Engineer: The target is a polyketide cyclase / dehydrase and lipid transport protein.

Target sequence: MTTIRFDLRSTLGAPQLMAVLTDFGPARAELWPTIDADHLEVHARGDHWAEVTEGTASAWERARYEWDDDAYRVTVSTLDSKVFGPGGGWVFQLTPEGDATRVDVELTREPTALKARVLALLLPLVAPRSLRKAFSVPFQAVPSGEARAPQD

Starting minibinder: LSELEIEIVILILIAYASGNVTAVLFLLEAFMADDVKNPEDLIKHREKFMPKYERWEKLREEFSGDHHHN

Co-folded model of the target and the binder:
Amino acid sequence: MTTIRFDLRSTLGAPQLMAVLTDFGPARAELWPTIDADHLEVHARGDHWAEVTEGTASAWERARYEWDDDAYRVTVSTLDSKVFGPGGGWVFQLTPEGDATRVDVELTREPTALKARVLALLLPLVAPRSLRKAFSVPFQAVPSGEARAPQD
Amino acid sequence: LSELEIEIVILILIAYASGNVTAVLFLLEAFMADDVKNPEDLIKHREKFMPKYERWEKLREEFSGDHHHN
């Protein structure tokens, strides 16, 4: 079991970020660099949950999203994935901070195959910086210390 | 692991050390791909991956750069 934690600071409010995380429409493939349009499918959804398959031909996963709009939390449970198989997932916790929102991200993977175990050893080293960059577009994240909107 | 897969891991570490986040993401994707078994496959995979990533990078620069210059 490998767990990775990092955070970002977004210029969006927490309700807007909840909407970003739970928007499974076609724009998702444009904003998230790890999701291809031909590997994005909503299997079922309810008021505060969805089952989707998303990713790329190389690294798709089928996941159950569950979210709580009052708590500003999205939990993503991996039901299956091409590389890692079932188990683990994501937790996104949003905390309003003045005119911005802190996004706390936790990723857990439960590798069994040798290739997946090698990848899981790399992820704690390379993933936080890489994922901060990858998420900066959908979360509209800003560099540290520049979260205030200019009056221009 | 195959010889190519080991080489890709080494390239990931080099790209990470040089701060090239785009190269790290590409090489991770290539490492996970079932159809990358020789250097020619890696070239084809790069040709498939890079146009999407370049479009995404332009989006990112527009969000970040426009705020700093206005």

Analyst: All structures and binding effects here are computed predictions, not measurements.

Engineer: What does Trp56→Val do in the binder's third helix?

Analyst: It is predicted to be neutral, so the starting design remains the baseline. Tryptophan hydrogen-bonds to the target's Leu31 backbone and lies against Pro33, Lys133, Ala134 and Val137. Valine keeps only Pro33, and binder Phe63 also loses target Val137. The contacts don't explain why this is tolerated.

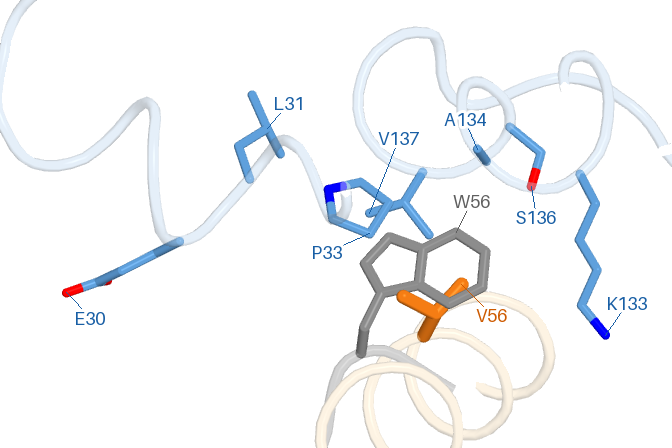
Trp56→Val, with the old side chain gray, the new one orange, and target residues including Leu31, Pro33, Lys133 and Val137 blue. The close-ups each come from a single predicted structure, whose polar contacts are dashed; only those that persist from model to model count as bonds in the text.

Engineer: And Arg60→Glu, a turn further along?

Analyst: Predicted affinity is about the same. Arginine sits near the like charge of target Lys133, whereas glutamate forms a salt bridge with it and a hydrogen bond to Ser136. However, binder Glu57 loses its own bridge to that lysine, so the mutant may just trade one pairing for another.

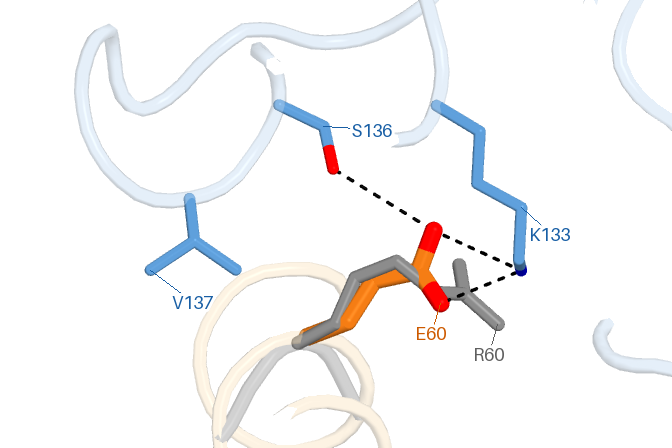
Arg60→Glu beside target Lys133, Ser136 and Val137.

Engineer: What about Ala33→Ile, in the loop after the second helix?

Analyst: It ranks level with the baseline. Alanine grazes target Ser58 and Lys115, while isoleucine makes a backbone hydrogen bond to Lys115. Elsewhere, binder Leu28 gains target Leu123, and binder Tyr16 loses its hydrogen bond to target Leu125. These shifts may cancel.

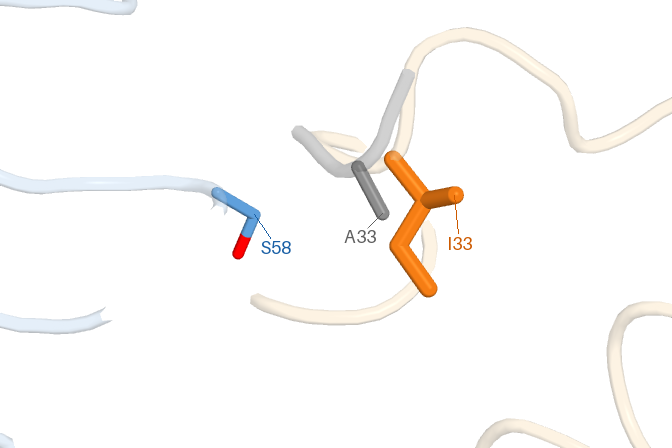
Ala33→Ile near target Ser58.

Engineer: How does Leu59→Ala fare in the third helix?

Analyst: There is no predicted gain or loss. Leucine only skims target Glu30 and Val137, and alanine still brushes Val137, so there is probably little packing to lose.

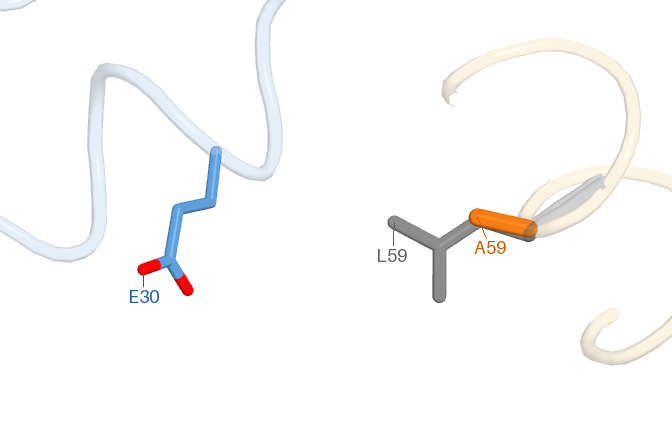
Leu59→Ala with target Glu30.

Engineer: What happens with Tyr16→Arg in the first helix?

Analyst: Affinity is expected to stay much the same. Arginine keeps the hydrogen bond to the target's Leu125 backbone and the packing against Leu125 and Val126, but loses Arg129. Its long side chain apparently substitutes adequately for the ring.

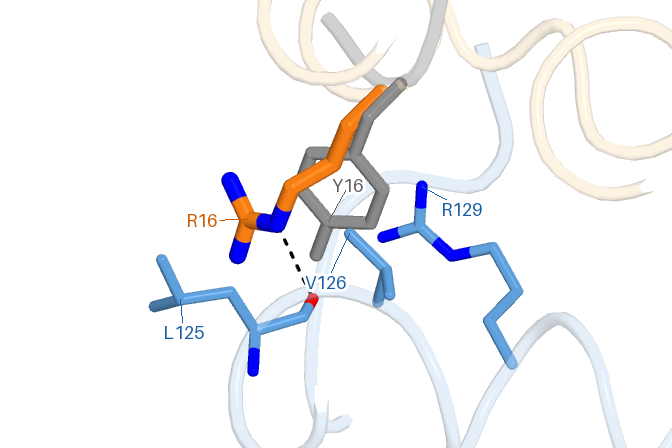
Tyr16→Arg alongside target Leu125, Val126 and Arg129.

Engineer: And Phe31→Val in the second helix?

Analyst: Predicted affinity is lower, so phenylalanine stays. It rests against target Lys115, Val118 and Leu119, with a backbone hydrogen bond to Lys115. The mutant cannot be placed reliably, but valine is plausibly too short to cover this largely nonpolar patch.

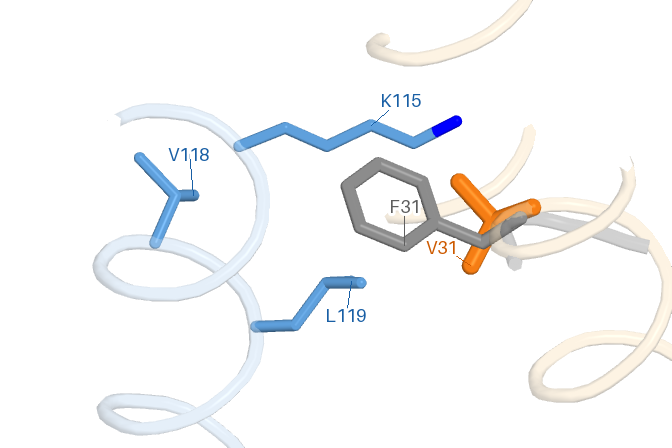
Phe31→Val with target Lys115, Val118 and Leu119.

Engineer: What does Arg60→Lys give?

Analyst: A neutral prediction, leaving the baseline unchanged. Lysine keeps target Val137 and no longer packs against Lys133, though its positive charge stays close by. The electrostatics probably change little.

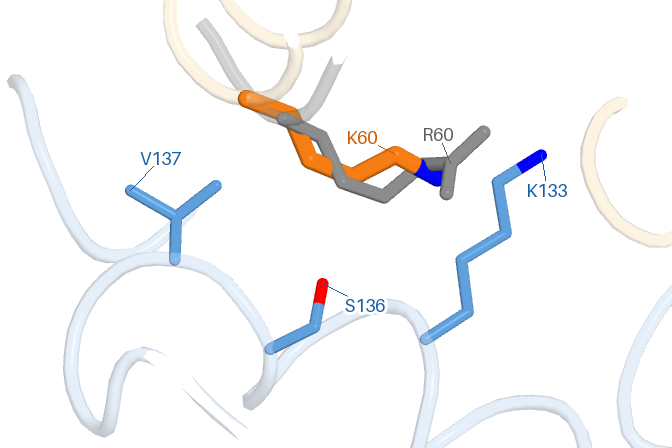
Arg60→Lys near target Lys133, Ser136 and Val137.

Engineer: How about reversing a charge in the first helix, with Glu5→Lys?

Analyst: That mutant ranks about the same. Target Lys115 loses its salt bridge to binder Glu5 and its backbone hydrogen bond with Phe31, but gains a bridge to binder Asp34 and a backbone hydrogen bond with Met32. The new partners may compensate.

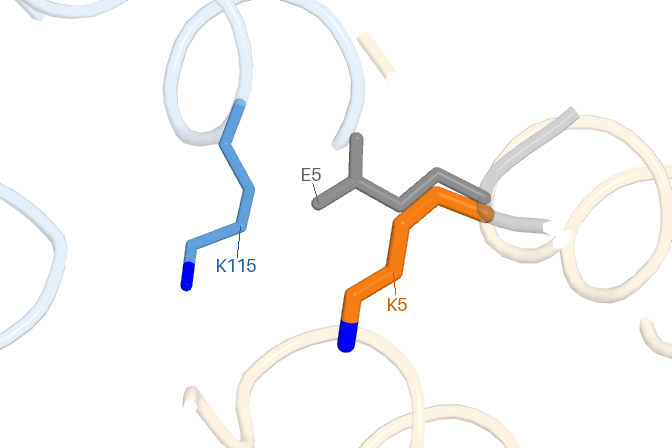
Glu5→Lys and target Lys115.

Engineer: What about Lys52→Tyr in the third helix?

Analyst: It is predicted to be deleterious. Lysine meets a target loop, touching Pro33, hydrogen-bonding to the Ile35 backbone and pairing with Asp36. The mutant's binding mode is uncertain, but an uncharged ring cannot supply that salt bridge, which may account for the loss.

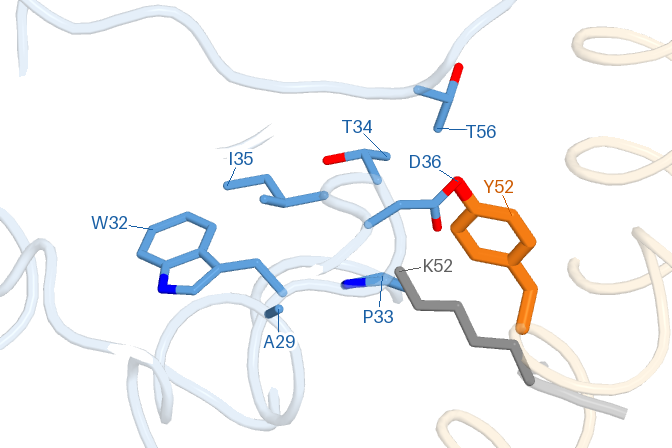
Lys52→Tyr, laid onto the earlier design's pose, with target residues including Pro33, Ile35 and Asp36.

Engineer: And Met32→Gln, at the end of the second helix?

Analyst: Predicted affinity is higher, and this becomes the baseline. Glutamine retains methionine's contacts with target Ser58, Val83 and Leu119, dropping Ala59. An amide of similar length may suit this partly polar site, though the contacts alone don't explain the gain.

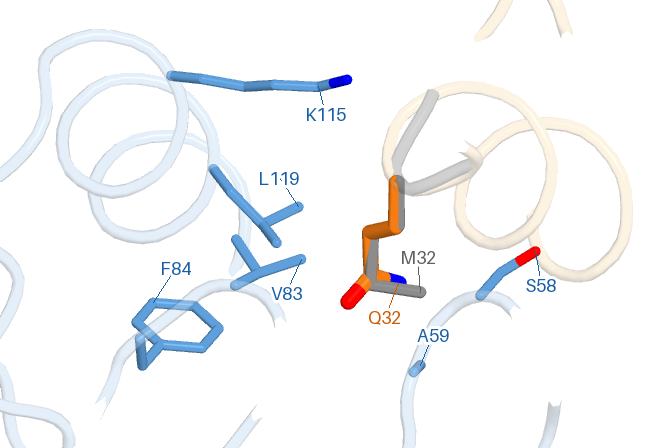
Met32→Gln among target residues including Ser58, Ala59, Val83 and Leu119.

Engineer: With Gln32 in place, what does Ser64→Thr do?

Analyst: It is predicted to be neutral, so serine stays. This position, late in the third helix, has no stable target contact as serine, and threonine only brushes target Ala141.

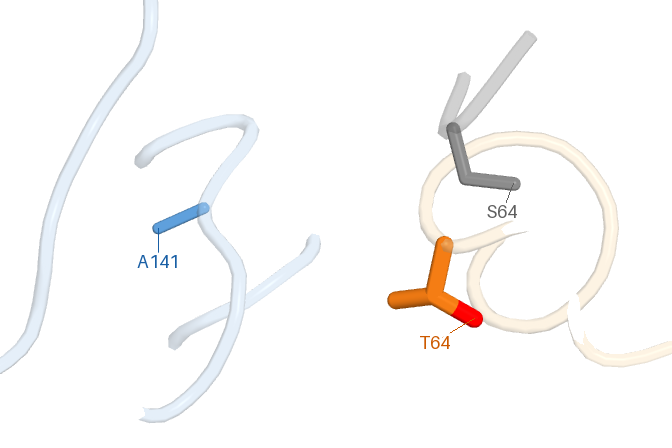
Ser64→Thr near target Ala141, with the old binder laid onto the new pose.

Engineer: How does Gln32→Tyr compare?

Analyst: It ranks worse and is dropped. Glutamine fits among target Ser58, Val83 and Leu119, while the tyrosine mutant has no dependable bound arrangement. Since methionine also fits, the site may need a slim, flexible chain.

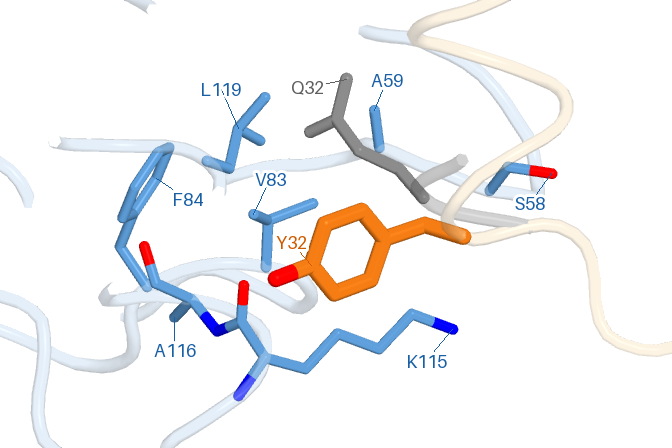
Gln32→Tyr with target residues including Ser58, Val83 and Leu119.

Engineer: And Glu5→Gln?

Analyst: That is expected to reduce affinity. Glutamine cannot keep the salt bridge to target Lys115, and the mutant's placement is unclear. Losing the charge can't be the whole explanation, because lysine is tolerated here in the starting design. Perhaps the compensating contacts don't form in this mutant, which also carries Gln32.

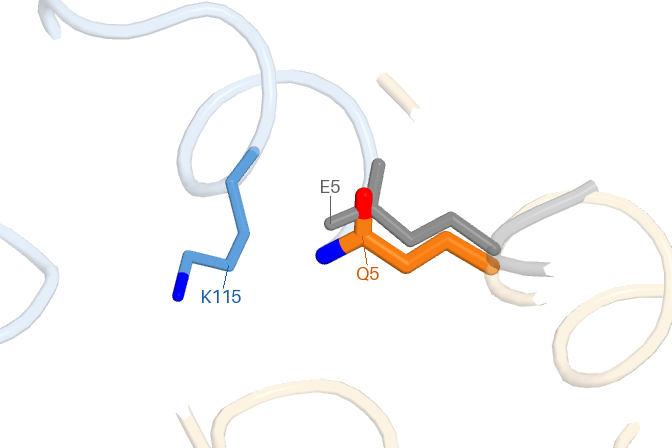
Glu5→Gln beside target Lys115.

Engineer: What comes of Tyr16→His?

Analyst: A predicted gain, so His16 joins Gln32 in the baseline. Histidine still lies against target Leu125 and Val126. It gives up the hydrogen bond to Leu125 and the packing against Arg129, making a backbone hydrogen bond to Arg129 instead. The compact ring may settle here more easily than tyrosine or arginine.

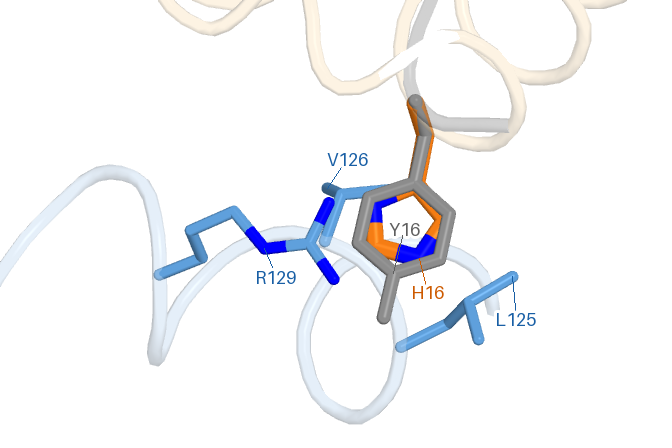
Tyr16→His next to target Leu125, Val126 and Arg129.

Engineer: What about Phe63→Leu in the third helix?

Analyst: It is predicted to be beneficial and is carried forward. Phenylalanine sits against target Val137, which leucine scarcely reaches. The ring seems dispensable, but less contact doesn't explain a better rank.

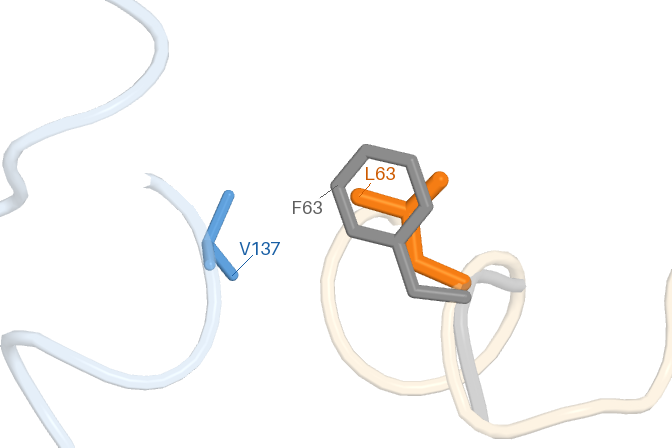
Phe63→Leu with target Val137.

Engineer: How does Arg60→Lys fare on this baseline?

Analyst: Here it is a predicted loss, so arginine stays. Lysine keeps target Val137 but leaves Lys133, which gains a hydrogen bond to binder Thr22. Lost packing is an incomplete explanation, since the same edit loses it harmlessly in the starting design. The effect seems to depend on the surrounding sequence.

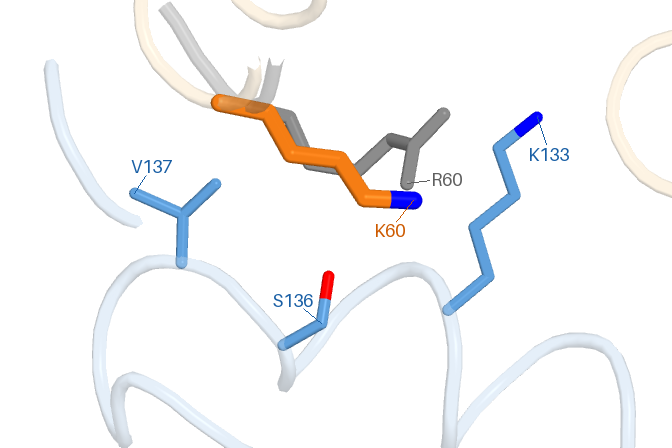
Arg60→Lys with target Lys133, Ser136 and Val137.

Engineer: And Ser64→Thr on the same baseline?

Analyst: It now ranks better and is kept. Serine has no lasting target contact, while threonine lightly touches target Ser136 as well as Ala141. The neighboring Phe63→Leu edit might alter how this helix end sits, but such faint contacts are weak evidence for a cause.

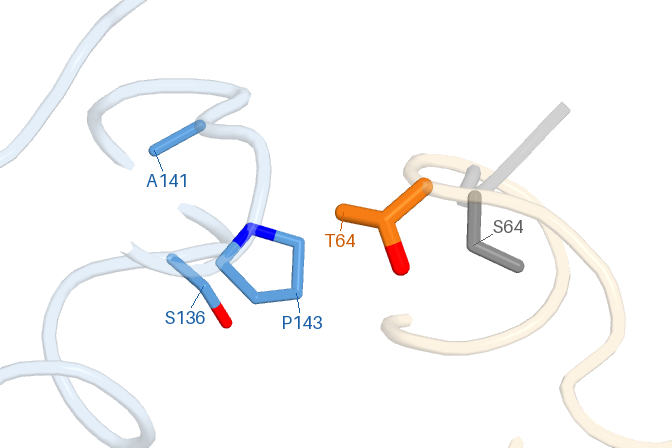
Ser64→Thr near target Ser136, Ala141 and Pro143.

Engineer: Which design ranks highest overall?

Analyst: The one carrying Tyr16→His/Met32→Gln/Phe63→Leu/Ser64→Thr. It ranks far better than the start, and its interface is predicted with confidence.

Its sequence: LSELEIEIVILILIAHASGNVTAVLFLLEAFQADDVKNPEDLIKHREKFMPKYERWEKLREELTGDHHHN

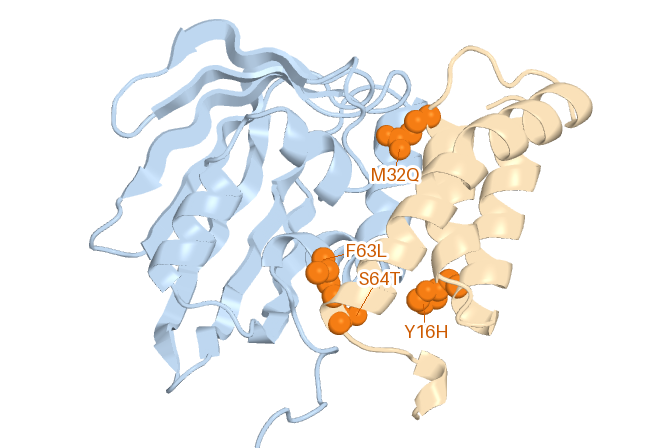
The whole final complex, with the target pale blue, the binder pale orange and the side chains that differ from the start as orange spheres.

Engineer: So what does this target want from a binder?

Analyst: The predictions favor nonpolar coverage of the target's helical surface, flanked by charge pairs. Binder Phe31 covers target Val118 and Leu119, binder Val9 and Leu13 meet target Leu122, and binder Ile12, Val24 and Leu28 gather around target Val126. The binder's Lys52, Glu5, Asp34 and Glu57 pair with the target's Asp36, Lys115, Lys82 and Lys133, respectively. Binder Trp56 makes broad contact, although valine is tolerated there in the starting design.

On the binder, they also favor a slim polar side chain at 32, a compact histidine at 16, leucine over phenylalanine at 63 and, with those in place, threonine at 64. They disfavor shrinking Phe31 to valine, putting tyrosine at 32 or 52, and, in the later baselines, glutamine at 5 or lysine at 60. An edit predicted to be neutral in one design is worth reassessing once other positions change.